User: The target is vacuolar protein-sorting-associated protein 25 from leotiomyceta, and the binder is an 85-residue minibinder. How does the starting design sit on it?

Target: MTLPFPFPREHNWPPFFTPQPNTTTRQDQLRKWSDLIQSWCRHHRQYRLSLIEAVESPLFHNATLRKRLDIREARAVVDWMTKSEEEGGGGRRAEWIPDAGGGSSSGVMGSAQGQGPRTVAWIWWKRPEEWADLLVEWVEGTGQRGSVLTVYELIQGEGTMSQEFHGMDTDVMLRSLSVLVKRGKAQIFGGEGQEGVKFF

Starting design: MNFREKRREVRRIRRELRRLKREFERELRRSRRLSEEEKRDLQRQADQAERMFAIKSRLPIEEVNLPELQNYAVKTKNLIEEVLQ

Advisor: Mainly through its third helix. There, binder Glu68 and Asn71 lie against target Tyr152, Lys75 pairs with target Glu153, and Asn78 rests on target Phe189. Binder Leu79 and Glu82 cover target Val148, with Glu82 also pairing with target Lys198. The second helix adds Gln45 and Lys56. All structures and outcomes here are computed rather than measured, so real binding may differ.

User: The first trial is p.Glu68Lys, at a binder glutamate that leans on target Tyr152. What happens?

Advisor: The variant is a far poorer predicted binder than the start, and it has no reliable placement on the target. The mutation reverses the charge, so the spot beside Tyr152 may prefer an acidic side chain.

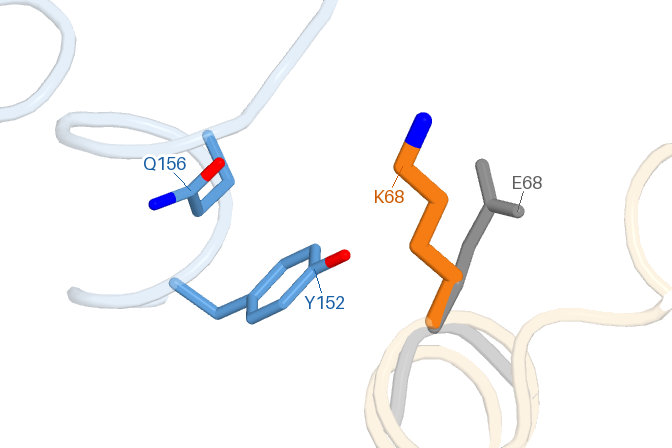
p.Glu68Lys near target Tyr152 and Gln156, overlaid on the earlier pose, with the old side chain gray, the new one orange and target residues blue. These views use one predicted model apiece and draw its polar contacts as dashes; the description keeps to bonds found in a majority of the models.

User: Binder Lys77, in the third helix, only grazes target Gln194. How does p.Lys77Asn do?

Advisor: It is inferior by the score, and its docking is uncertain. So faint a contact hardly explains the loss, though lysine may support the helix better than asparagine.

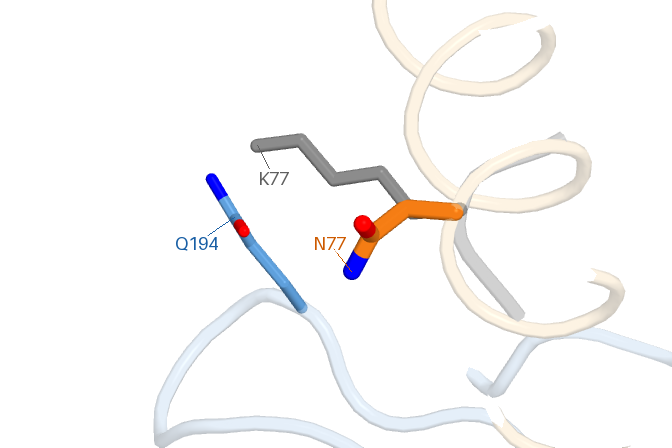
p.Lys77Asn with target Gln194.

User: And p.Pro67Asn? That binder proline just brushes target Tyr152.

Advisor: This is a much poorer predicted binder, with no dependable pose. Proline may help set the beginning of the third helix in a way that asparagine cannot.

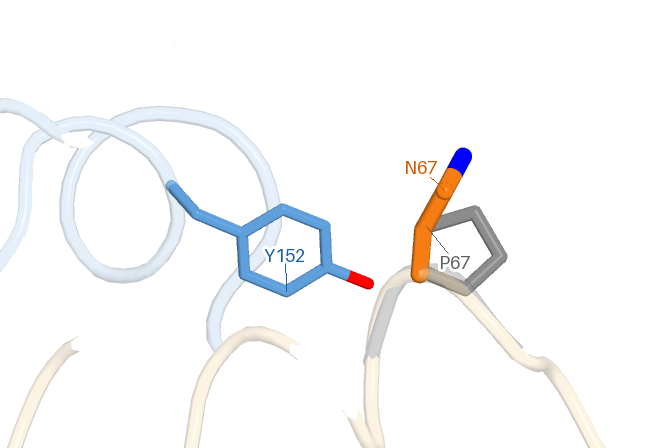
p.Pro67Asn beside target Tyr152, overlaid on the earlier pose.

User: What about p.Glu68Gly, which removes the side chain lying against target Tyr152?

Advisor: By the score it is far inferior, and its position on the target is unresolved. Glycine offers the tyrosine no side chain to interact with and probably loosens the helix too.

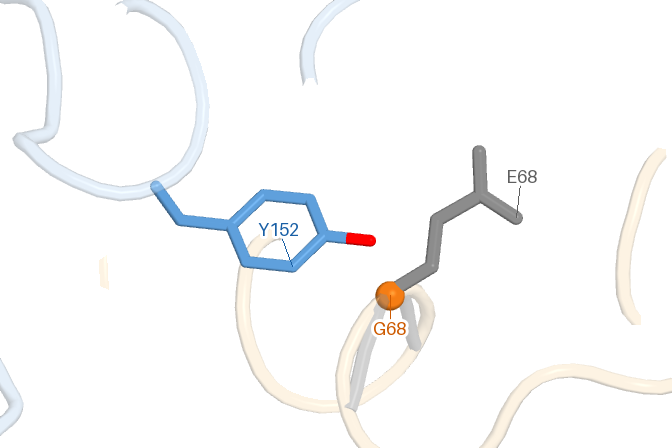
p.Glu68Gly beside target Tyr152, overlaid on the earlier pose.

User: Binder Gln45 hydrogen-bonds to the backbone of target Val148. What comes of p.Gln45Val?

Advisor: A poorer predicted binder, without a trustworthy pose. Valine's side chain is short and cannot form hydrogen bonds, so the second helix presumably loses its link to that target loop.

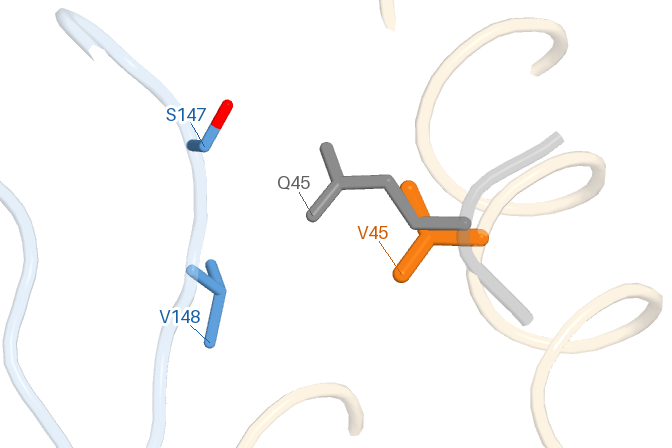
p.Gln45Val with target Ser147 and Val148.

User: Binder Asn71 hydrogen-bonds to target Thr150 and nestles against both it and Tyr152. How does p.Asn71Gln compare?

Advisor: It is inferior by the score, by a wide margin, and no convincing pose emerges. Glutamine keeps the amide but is one carbon longer, which suggests that this niche needs the shorter reach.

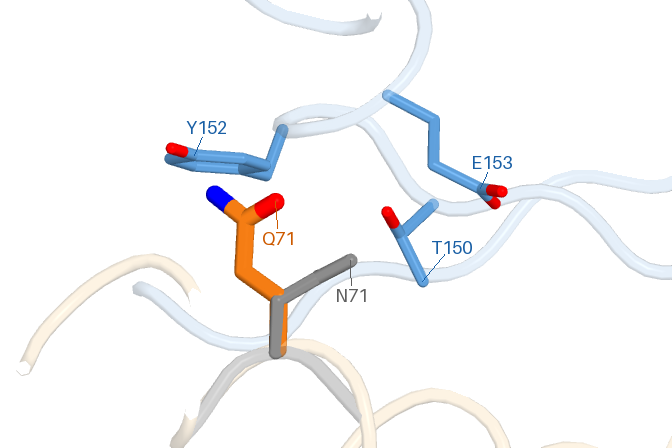
p.Asn71Gln among target Thr150, Tyr152 and Glu153, overlaid on the earlier pose.

User: Does p.Pro67Tyr change anything, with a ring replacing the proline that skims target Tyr152?

Advisor: Yes, it is a far poorer predicted binder and cannot be placed with confidence. A bulky aromatic group may crowd the target's tyrosine or disturb the start of the helix.

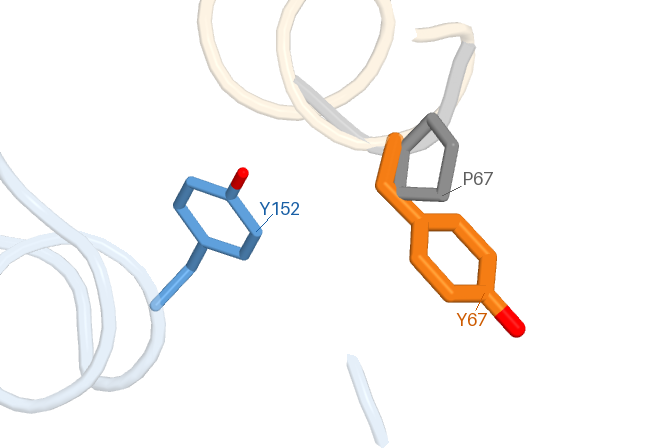
p.Pro67Tyr beside target Tyr152, overlaid on the earlier pose.

User: Binder Lys75 hydrogen-bonds to the target's Val148 backbone, lies against Thr150 and forms a salt bridge with Glu153. What does p.Lys75Asn do?

Advisor: It makes the design greatly inferior by the score and leaves the pose in doubt. Asparagine is neutral, so it cannot form the salt bridge, and it is probably too short to reach the same partners. The starting design is still the current lead.

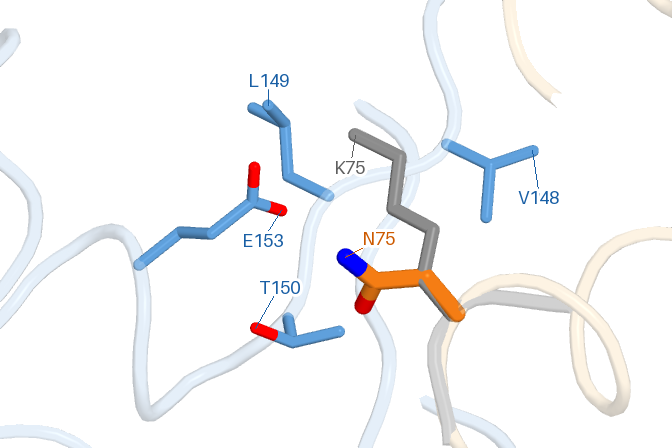
p.Lys75Asn with target Val148, Thr150 and Glu153, overlaid on the earlier pose.

User: Binder Ile55, in the second helix, has no consistent contact with the target. What is the outcome of p.Ile55Arg?

Advisor: The variant is a better predicted binder and becomes the current lead. Arg55 makes no lasting contact either, so the interface does not explain the gain. Arginine might suit the helix better, or complement the nearby acidic surface from a distance.

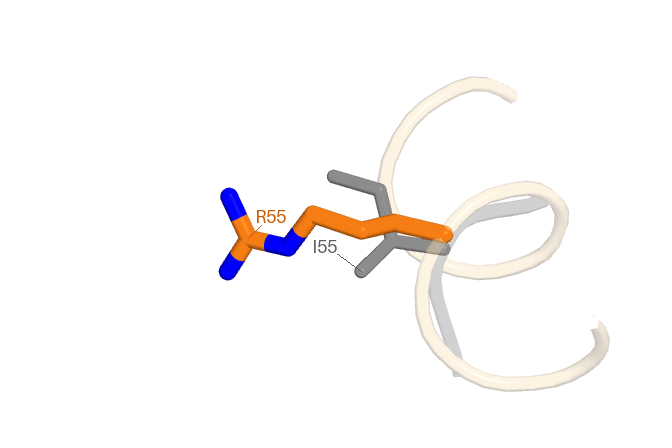
p.Ile55Arg, with no target residue close enough to be drawn.

User: On that background, how does p.Pro67Asp fare at the proline that lightly touches target Tyr152?

Advisor: It is about level with the current lead by the score and is not kept. Asp67 touches Tyr152 just as lightly. Aspartate often suits the first turn of a helix, which may let it stand in for proline. However, the asparagine and tyrosine trials lack Arg55, so the comparison is imperfect.

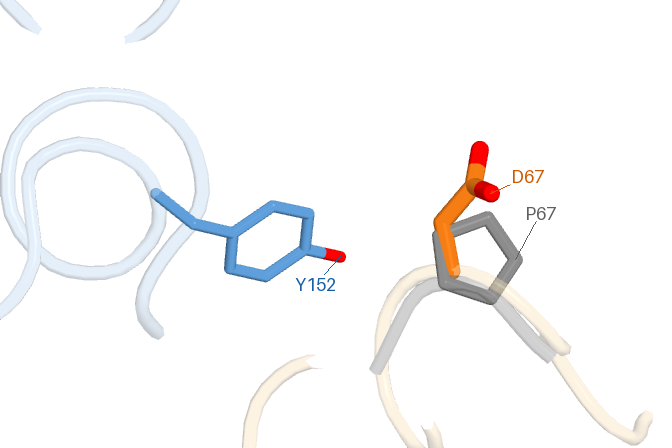
p.Pro67Asp beside target Tyr152.

User: Binder Val74 rests against target Gln194. What about p.Val74Ser?

Advisor: That gives a poorer predicted binder. Ser74 still lies against Gln194, so the contact survives, but the smaller, polar side chain probably covers that surface less well.

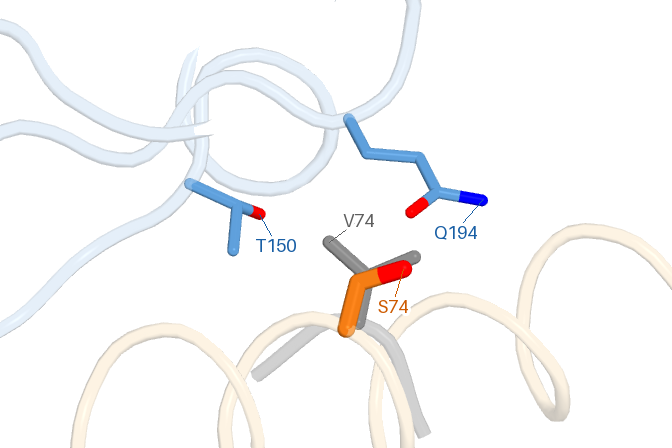
p.Val74Ser with target Thr150 and Gln194.

User: And p.Lys77His, at the binder lysine that only just reaches target Gln194?

Advisor: It is inferior to the current lead by the score. His77 has no persistent contact with the target. Since asparagine also loses here, lysine's charge or its preference for helices may matter more than that slight touch.

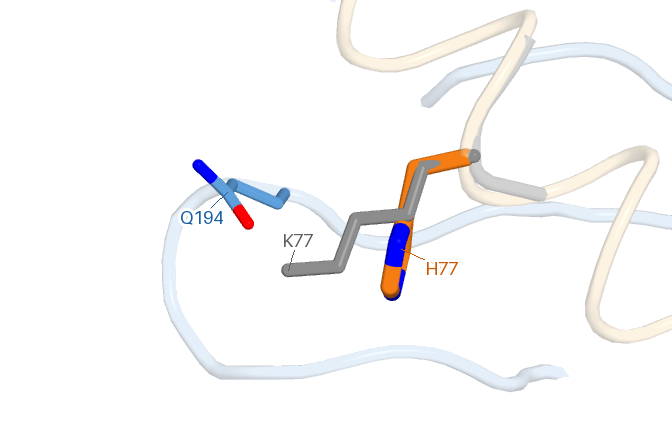
p.Lys77His with target Gln194.

User: In the current lead, binder Glu68 lies against target Tyr152 and close to the like charge of target Glu158. How does p.Glu68Asp turn out?

Advisor: It is superior by the score and is carried forward with Arg55. Asp68 forms hydrogen bonds with Tyr152, including one involving backbone, and the close approach to Glu158 is gone. The shorter acid seems to engage the tyrosine with less repulsion, offering a carboxylate that lysine and glycine both lack.

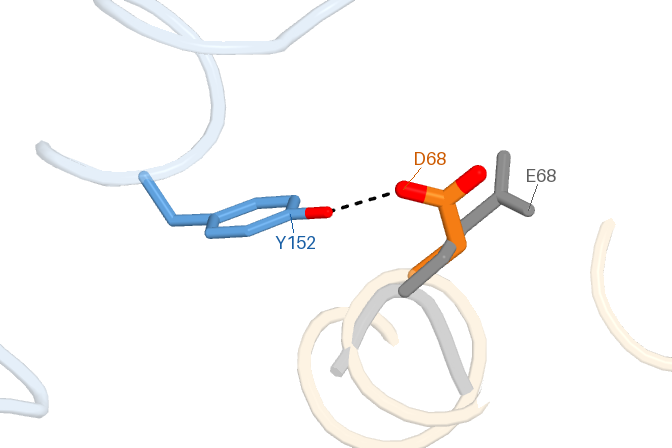
p.Glu68Asp beside target Tyr152.

User: Binder Lys56 forms a salt bridge with target Glu158. What follows from p.Lys56Met?

Advisor: The design becomes a much poorer predicted binder. Met56 keeps no regular contact with the target. Methionine is also long and flexible but is uncharged, so the charge pair is probably what counts here.

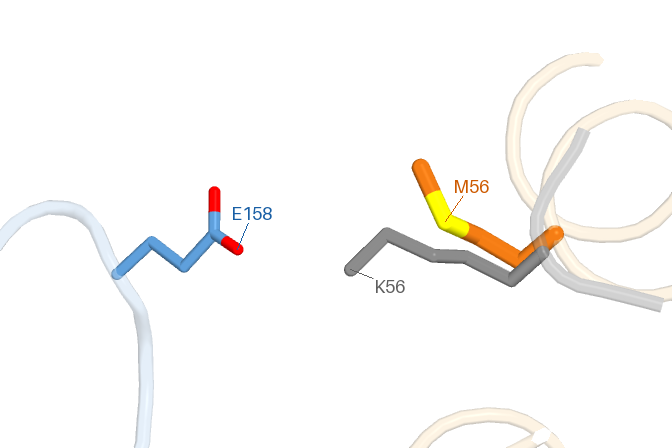
p.Lys56Met with target Glu158.

User: What about p.Lys75Tyr? In the current lead, that lysine bonds to the target's Val148 backbone and pairs with Glu153.

Advisor: The score puts it far below the current lead, and it settles into no reliable pose. Tyrosine has length but no positive charge, and its ring is rigid. Taken with the asparagine result, this suggests a need for both flexible reach and charge.

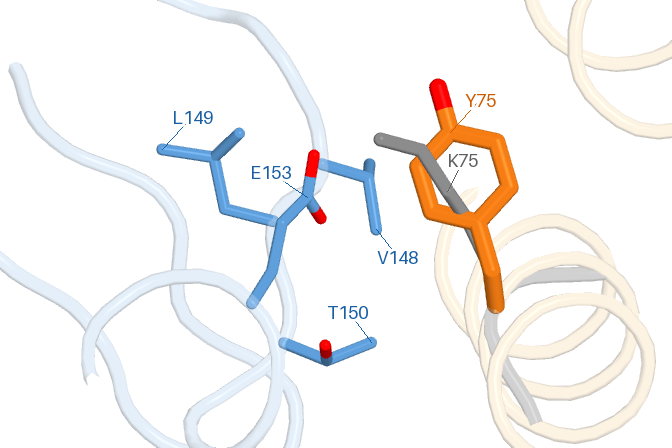
p.Lys75Tyr with target Val148, Thr150 and Glu153, overlaid on the earlier pose.

User: Binder Asn78 sits on target Phe189 and hydrogen-bonds to the backbone of target Gln194. How does p.Asn78Leu do?

Advisor: It is a better predicted binder and takes over as the current lead. Leu78 gives up the hydrogen bond but fits against target Phe189 and Gly196, while binder Lys75 gains packing against target Val148 and Thr150. A nonpolar side chain likely suits the phenylalanine ring and the open surface over the glycine well enough to outweigh the lost bond.

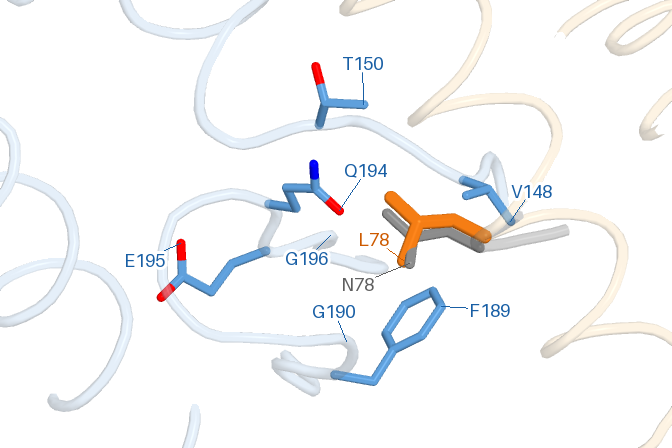
p.Asn78Leu with target residues including Phe189, Gln194 and Gly196.

User: Which design is best overall?

Advisor: The one carrying p.Ile55Arg + p.Glu68Asp + p.Asn78Leu. It is a far better predicted binder than the start, and its interface is modelled with confidence.

Final design: MNFREKRREVRRIRRELRRLKREFERELRRSRRLSEEEKRDLQRQADQAERMFARKSRLPIEEVNLPDLQNYAVKTKLLIEEVLQ

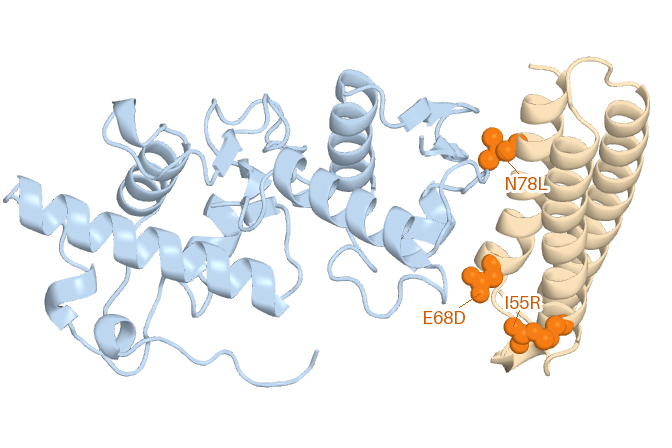
The whole final complex, with the target pale blue, the binder pale orange and the side chains that differ from the start as orange spheres.

User: So what does this target want from a binder?

Advisor: The predictions favor a helix that matches each patch it crosses. Around target Tyr152 and Thr150, that means a short acid at binder position 68, asparagine at 71, and proline or aspartate at 67. Further along, they favor nonpolar side chains: valine at 74 against target Gln194, and leucine at 78 over target Phe189 and Gly196.

Positive charges are favored opposite the target's acids, with binder Lys75 meeting Glu153 and binder Lys56 meeting Glu158. Binder Gln45 and Lys75 also hydrogen-bond to the backbone of target Val148. Binder Leu79 and Glu82 cover that valine, and Glu82 pairs with target Lys198, though neither binder position is varied in these trials. Arg55 and Lys77 are preferred for reasons the contacts leave unclear.

The predictions argue against neutralizing Lys56 or Lys75, lengthening Asn71, or putting lysine or glycine at 68. They also disfavor asparagine or tyrosine at 67, serine at 74, and trading Gln45 for a side chain like valine that cannot hydrogen-bond.